# Fitting a helical minibinder to a BrnT family toxin

An arginine projects from a helix of the target, a bacterial BrnT family toxin, placing a positive charge beside a loop that carries a proline and a leucine. A second loop and a helix near the C-terminus complete the site. Here a 63-residue minibinder was altered one mutation at a time, and each variant was compared with the baseline, the best design up to that point. All structures and binding outcomes were computational predictions, not measured results.

Target sequence: MLIRFEWDEAKSQSNQRKHGVSFEEACQVFRDPLHVSVQDRIEGSEQRWQTLGLVQDRPLLLVAHTLRDQEGTEIVRIISARKATPIERRRYEQENG

Starting binder sequence: QSSFRSFLIQFALDLYENTEGELREKVLEIYKKYRKVLQKEDPNNEEKYQQLFKELLEVKKQQ

Modelled complex:
Amino acid sequence: MLIRFEWDEAKSQSNQRKHGVSFEEACQVFRDPLHVSVQDRIEGSEQRWQTLGLVQDRPLLLVAHTLRDQEGTEIVRIISARKATPIERRRYEQENG
Amino acid sequence: QSSFRSFLIQFALDLYENTEGELREKVLEIYKKYRKVLQKEDPNNEEKYQQLFKELLEVKKQQ
């Protein structure tokens, strides 16, 4: 089963300027076996997800993304990424025990 | 940002990805135990980082 990532490189660079996180770094949250994903409420025509996870050189991250399944491959499109807030850190702790 | 915390996260994730079965579940249990400690850098966590490393090394020795 494969996971593939996609994003707009200009948005990755903007995110790095604004939040200090590139989307290359952000996609690594999915390596965290304890990552916590929740689907946003439906707005418009596209459903979005928020994922909390640990990466090597950052505090806990909150990553906004979409998810679609294409013939057994999960396609994850990264929209934005930032450091988790204290409330979000507690959510990560609670969901994982 | 190369720190002991960063090294431990990488070490744990690599170990998780390269183990299976009972050993993989043990890595997951260790990672869960220390997840709060790993969320950010904190100089007060050095003893916990050392303990985490010892626990992960024990799993790696059995790999």
């Amino acid at each position: 089963m494969l996971i593939r990532f996609e994003w707009d490189e200009a948005k990755s660079q903007s995110n790095q300027r604004k939040h200090g996180v590139s989307f290359e770094e952000a996609c690594q949250v999915f390596r965290d076996p304890l990552h916590v994903s929740v689907q946003d409420r439906i707005e418009g025509s596209e459903q979005r997800w928020q994922t909390l996870g640990l990466v090597q050189d950052r505090p806990l991250l909150l990553v906004a993304h979409t998810l679609r399944d294409q013939e057994g491959t999960e396609i994850v499109r990264i929209i934005s990424a930032r450091k988790a807030t204290p409330i979000e850190r507690r959510r990560y702790e609670q969901e994982n025990g | 940002q190369s720190s002991f915390r960063s090294f431990l996260i990488q070490f744990a994730l690599d170990l998780y990805e390269n183990t299976e079965g009972e050993l993989r579940e043990k890595v997951l249990e260790i990672y869960k135990k220390y997840r709060k400690v790993l969320q950010k850098e904190d100089p007060n966590n050095e003893e916990k980082y050392q303990q985490l490393f010892k626990e992960l090394l024990e799993v790696k020795k059995q790999q």

In the starting complex, the binder's first helix ran past the target's Arg31 and the loop around Gln56. Its second helix crossed the target's Pro33, Leu34 and Leu54 and reached Arg89, Tyr92 and Glu93.

## The patch around the target's Pro33

Leu13Phe, in the binder's first helix, ranked better than the start and became the baseline. Leucine had rested against the target's Arg31 alone, whereas phenylalanine also reached Asp32, Pro33 and Leu54. The binder's Arg5 gained a hydrogen bond to the target's Gln56 backbone, although the binder's Arg35 lost some packing. The broad ring probably helped by covering nonpolar surface that leucine could not reach.

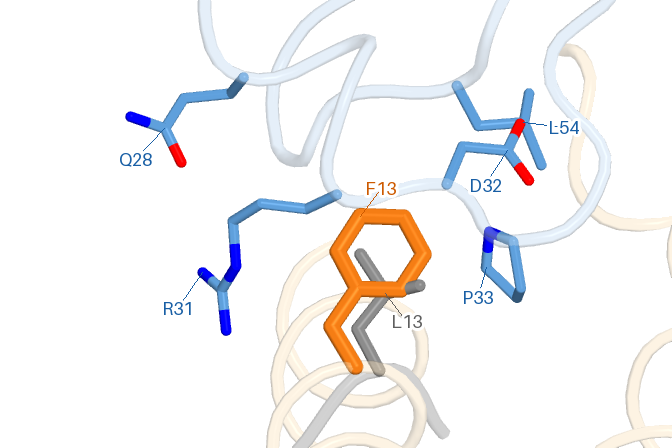
Leu13Phe is shown with the old side chain in gray, the new one in orange, and target residues including Arg31, Pro33 and Leu54 in blue. Throughout, dashed lines are the polar contacts of just the one model drawn; the discussion ignores those that don't recur across predictions.

Leu28Glu, in the second helix, ranked far lower. Leucine had lain against the target's Pro33 and Leu34, but glutamate kept only Leu34. The binder's Phe13 also lost the target's Leu54, and its Tyr31 lost a hydrogen bond to Asp32. A carboxylate is costly to remove from water, and this nonpolar patch likely offered nothing in return.

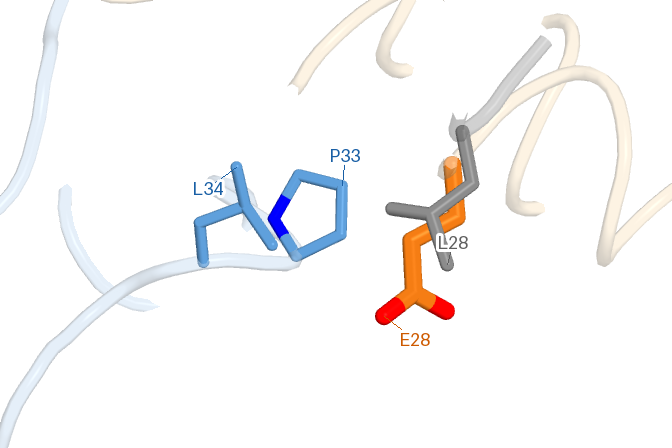
Leu28Glu is shown beside the target's Pro33 and Leu34.

## The target's C-terminal helix

With Gln39Phe, at the end of the binder's second helix, the ranking was essentially unchanged, so glutamine stayed. Both residues made a backbone hydrogen bond with the target's Leu60 and touched Leu60, Arg89 and Glu93. The ring added contact with Tyr92 but gave up glutamine's hydrogen bond to Glu93, and the gain and loss may have cancelled.

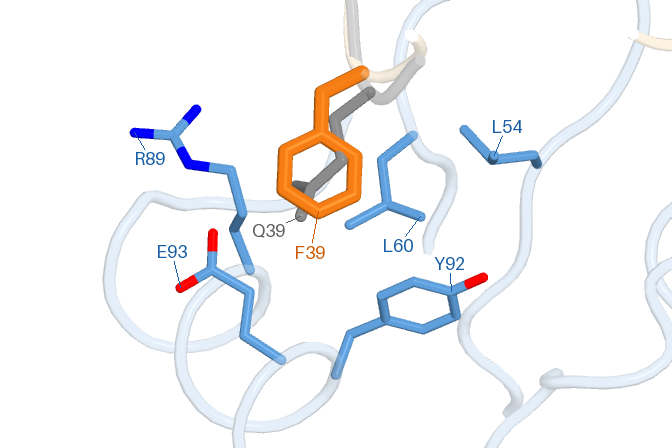
Gln39Phe is shown among the target's Leu60, Arg89, Tyr92 and Glu93.

## Along the target's Gln56 loop

Gln10Trp, in the first helix, ranked about level with the baseline and was not kept. Tryptophan preserved contact with the target's Gln56 but lost glutamine's hydrogen bond to Arg31, and the binder's Asp14 lost its salt bridge to that arginine. New contacts from the second helix to the target's Tyr92 may have compensated.

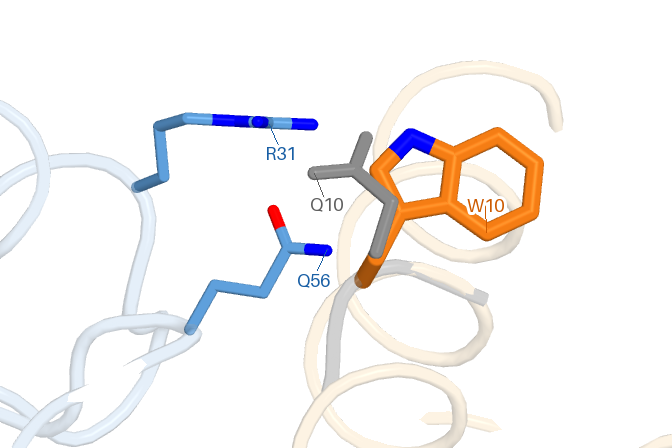
Gln10Trp appears with the target's Arg31 and Gln56.

Arg5Tyr, early in the same helix, was far inferior by the score. Arginine had hydrogen-bonded to the backbone of the target's Gln56 and Arg58, while tyrosine only grazed Arg58. The binder's Ser6 also lost its bond to the Gln56 backbone, and its Ile9 lost contact with Val55. A rigid ring apparently could not replace a long, flexible hydrogen-bond donor.

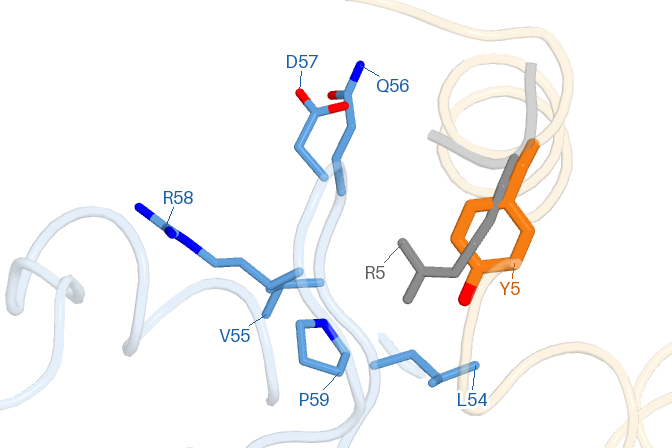
Arg5Tyr is drawn against the target's loop from Leu54 to Pro59.

Arg5Lys kept the positive charge, and the variant ranked worse. Lysine also merely brushed the target's Arg58, without arginine's hydrogen bonds. The binder's Ser6 again lost its bond to Gln56, and its Phe13 and Tyr31 lost Leu54. Together with the tyrosine variant, this suggested that charge alone was insufficient and that the loop suited arginine's guanidinium group, which can donate hydrogen bonds in several directions.

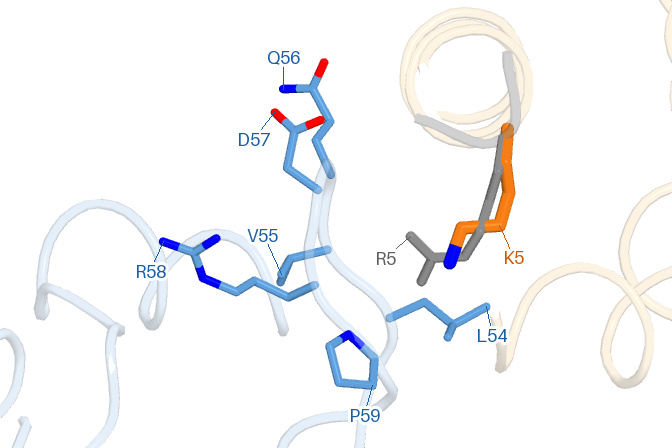
Arg5Lys is shown near the target's Gln56, Asp57 and Arg58.

Ser6Asp, one position along, made the design far less likely to bind, by the model. Serine had hydrogen-bonded to the target's Asp57 and the backbone of Gln56. Aspartate bonded to the Asp57 backbone instead, but brought its negative charge close to that residue's own. Repulsion was a plausible cause, along with the contacts to Gln56 lost by the binder's Arg5 and Ile9.

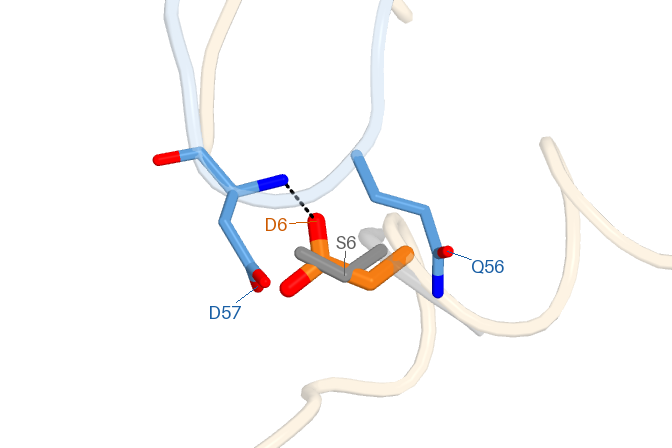
Ser6Asp is shown next to the target's Gln56 and Asp57.

## The face of the binder's second helix

Gln39Leu ranked higher and joined Phe13 in the baseline. Leucine gave up glutamine's hydrogen bonds to the target's Glu93 and Leu60 backbone, and the binder's Arg5 lost its bond to Gln56. In exchange, leucine added the target's Leu54 and Tyr92 to the existing packing. Because phenylalanine had brought no gain here, shape seemed to matter as well as hydrophobicity: of the residues tried, only leucine engaged Leu54.

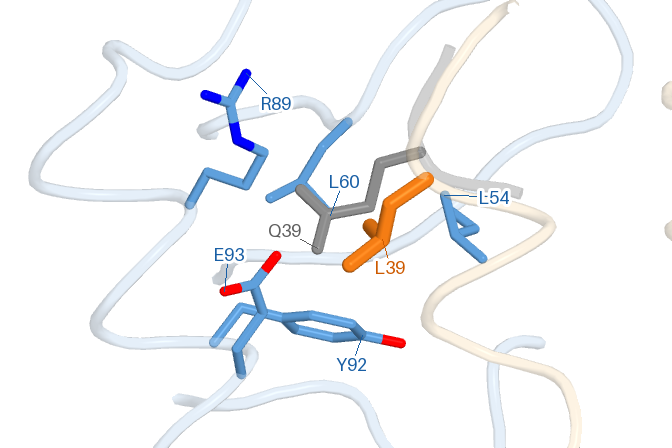
Gln39Leu is shown with the target's Leu54, Leu60, Arg89, Tyr92 and Glu93.

Tyr31Met, about two turns earlier in the helix, was superior by the score and was carried forward too. Tyrosine had hydrogen-bonded to the target's Asp32 and touched Asp32, Pro33 and Leu34, while methionine touched only Pro33. These local contacts did not explain the gain. The flexible side chain may have let the helix settle, since the binder's Leu38 now met the target's Leu54 and its Leu39 recovered the backbone bond with Leu60. The binder's Lys40, however, came near the like charge of the target's Arg89.

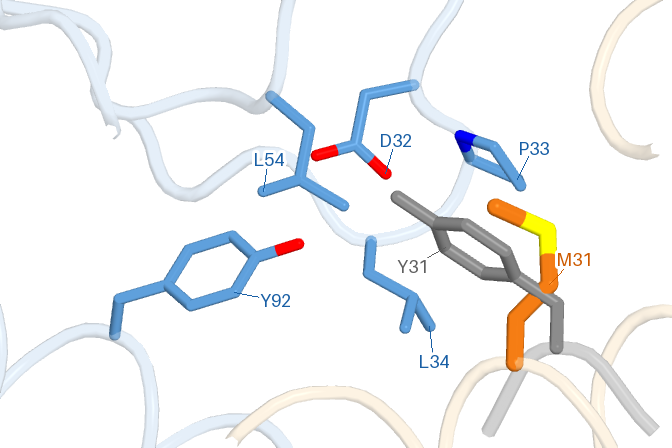
Tyr31Met appears beside the target's Asp32, Pro33 and Leu34.

## Between the target's Arg31, Pro33 and Gln56

Gln10Asn, in the first helix, made no appreciable difference to the ranking, and the baseline stood. The shorter amide kept glutamine's contact with the target's Gln56 and added a hydrogen bond to Arg31, which glutamine lacked in this baseline. Surface hydrogen bonds compete with water, which may be why this one earned so little.

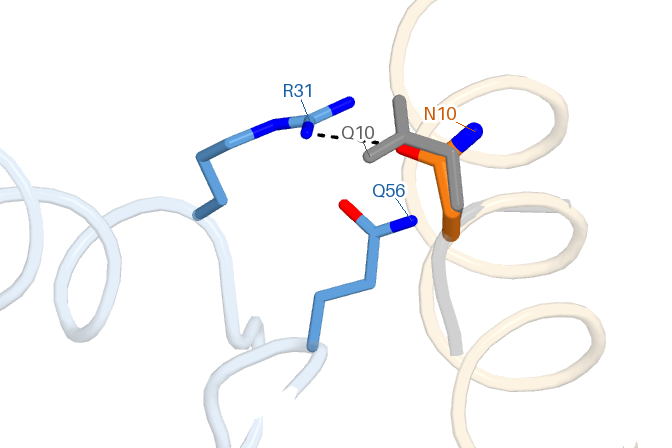
Gln10Asn is drawn with the target's Arg31 and Gln56.

The Phe13Arg variant ranked lower. Arginine hydrogen-bonded to the target's Gln56 and still touched Arg31, but abandoned the ring's contacts with Asp32, Pro33 and Leu54. Uncovering that patch while placing a positive charge beside Arg31 probably outweighed the new bond.

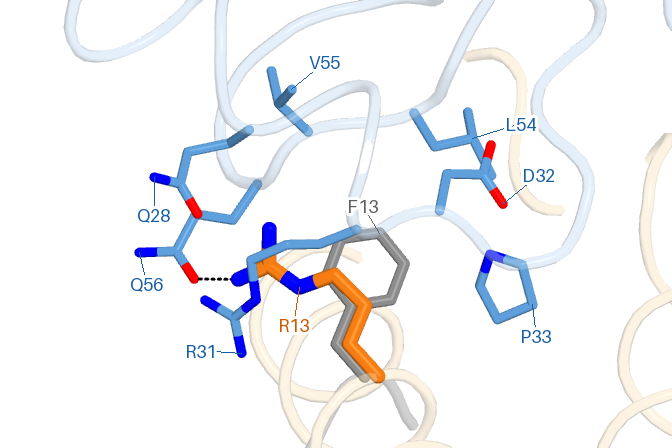
Phe13Arg is shown among the target's Arg31, Pro33, Leu54 and Gln56.

Met31Asn, in the second helix, ranked far worse. Where methionine had pressed against the target's Pro33, asparagine scarcely reached Pro33 or Leu34. The binder's Ser6 and Ile9 also lost contacts with Gln56, and its Arg35 lost a bond to the Glu93 backbone. Both tyrosine and methionine offer substantial nonpolar surface, so a short polar amide was likely a poor cover for the proline.

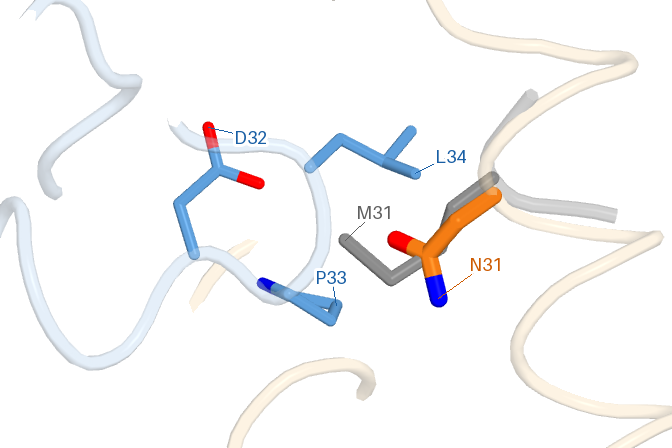
Met31Asn is shown by the target's Asp32, Pro33 and Leu34.

Phe13Tyr added just a hydroxyl and was inferior by the score. The ring kept all of phenylalanine's partners and gained a hydrogen bond to the target's Leu54 backbone. Elsewhere, the binder's Leu38 lost Leu54, its Leu39 lost the bond with Leu60, and its Ser6 switched from the Gln56 backbone to that of Asp57. Accommodating the hydroxyl may have disturbed more of the interface than the new bond repaid.

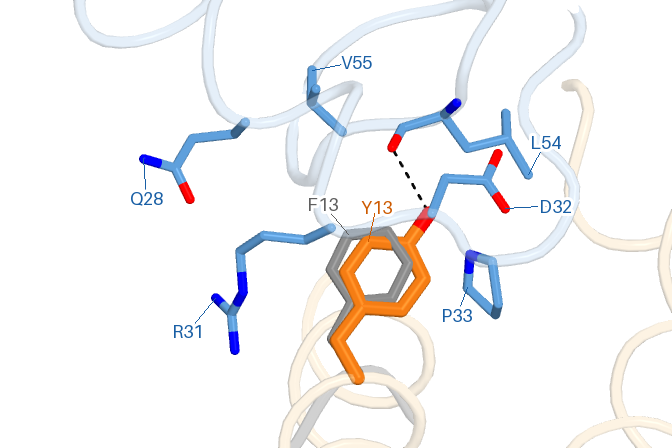
Phe13Tyr appears with the target's Arg31, Asp32, Pro33 and Leu54.

## The polar rim at the target's Arg31

Glu17Asp shortened an acidic side chain in the first helix and left the design less likely to bind, by the model. Both residues formed a salt bridge with the target's Arg31, and no other contact changed, so the contacts gave no clear explanation. Glutamate's extra reach may have allowed a less strained pairing.

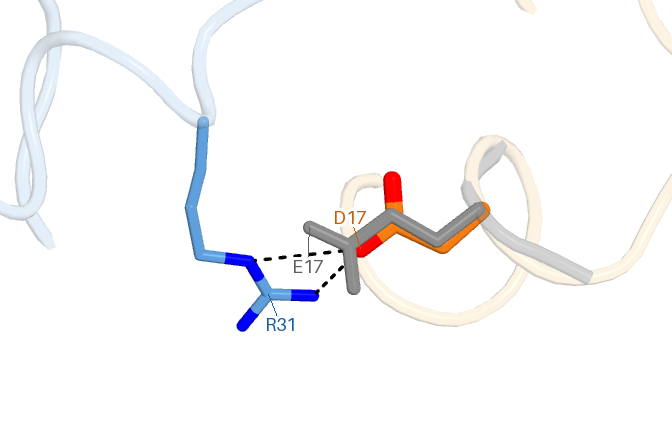
Glu17Asp is shown with the target's Arg31.

Glu17Asn ranked far lower than the baseline. The salt bridge gave way to a glancing contact with the target's Arg31, and the binder's Ser6 and Ile9 lost contacts with Gln56. Asparagine is about the size of aspartate but neutral, so the steeper drop suggested that charge mattered in addition to length.

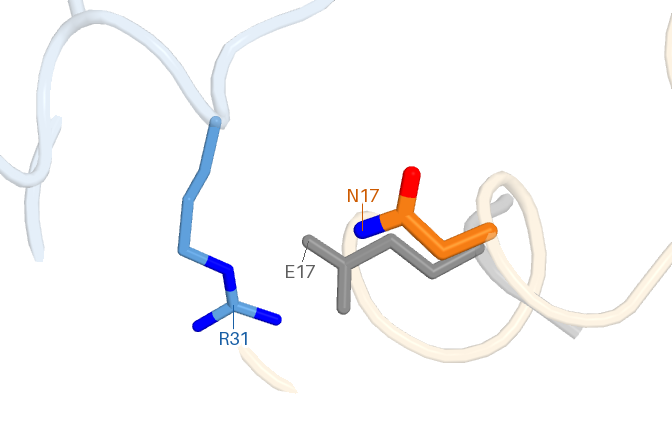
Glu17Asn is drawn beside the target's Arg31.

Gln10Ser, about two turns back along that helix, ranked on a par with the baseline and was not adopted. Serine touched the target's Gln56 as glutamine had, and the other contacts held. The longer side chain was apparently dispensable.

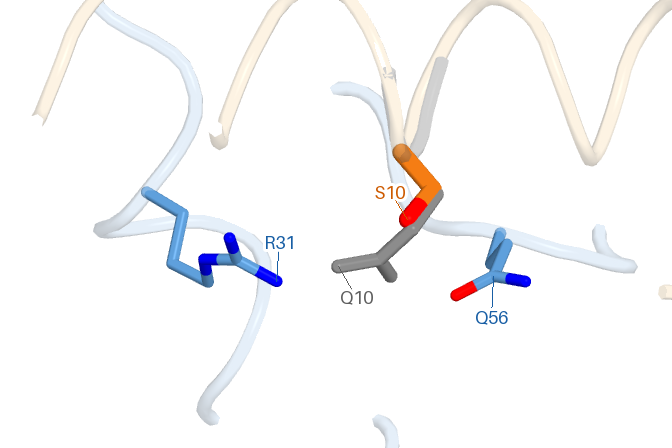
Gln10Ser is shown near the target's Arg31 and Gln56.

For Gln10Glu, the ranking again stayed about the same, and glutamine remained. Glutamate kept the contact with the target's Gln56 and added a salt bridge to Arg31. That arginine already paired with the binder's Asp14 and Glu17, so another acid may have had little to add.

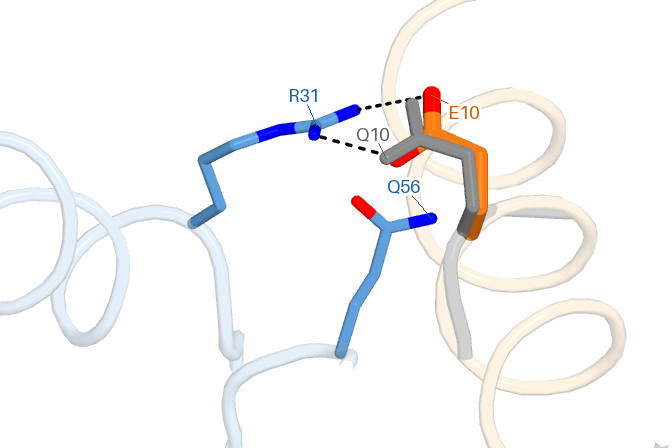
Gln10Glu appears alongside the target's Arg31 and Gln56.

## The whole interface

The best design carried Leu13Phe/Tyr31Met/Gln39Leu. It ranked far better than the start, and its interface was predicted with confidence.

Final binder sequence: QSSFRSFLIQFAFDLYENTEGELREKVLEIMKKYRKVLLKEDPNNEEKYQQLFKELLEVKKQQ

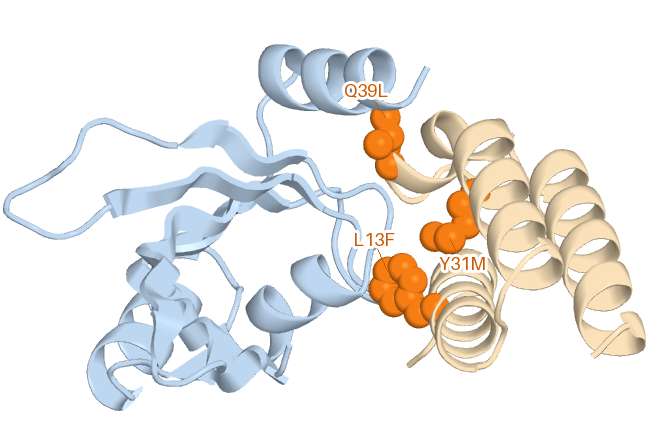
The final complex is shown with the target in pale blue, the binder in pale orange, and the side chains of Leu13Phe/Tyr31Met/Gln39Leu as orange spheres.

The predictions favored well-fitted nonpolar side chains over the target's Pro33, Leu34, Leu54 and Leu60. On the binder, that meant phenylalanine at position 13, leucine at 28, methionine at 31 and leucine at 39. Around them, the model preferred specific polar partners: Arg5 and Ser6 to hydrogen-bond with the target's loop from Gln56 to Arg58, and the long, acidic Glu17 to pair with its Arg31. Binder position 10 tolerated every replacement tried and rewarded none.

The predictions disfavored charged or short polar residues over the proline patch, a hydroxyl on the binder's Phe13, and new like charges beside the target's Arg31 or Asp57. They also argued against treating similar residues as interchangeable, since lysine at binder position 5 and aspartate at 17 each kept the charge and still ranked worse.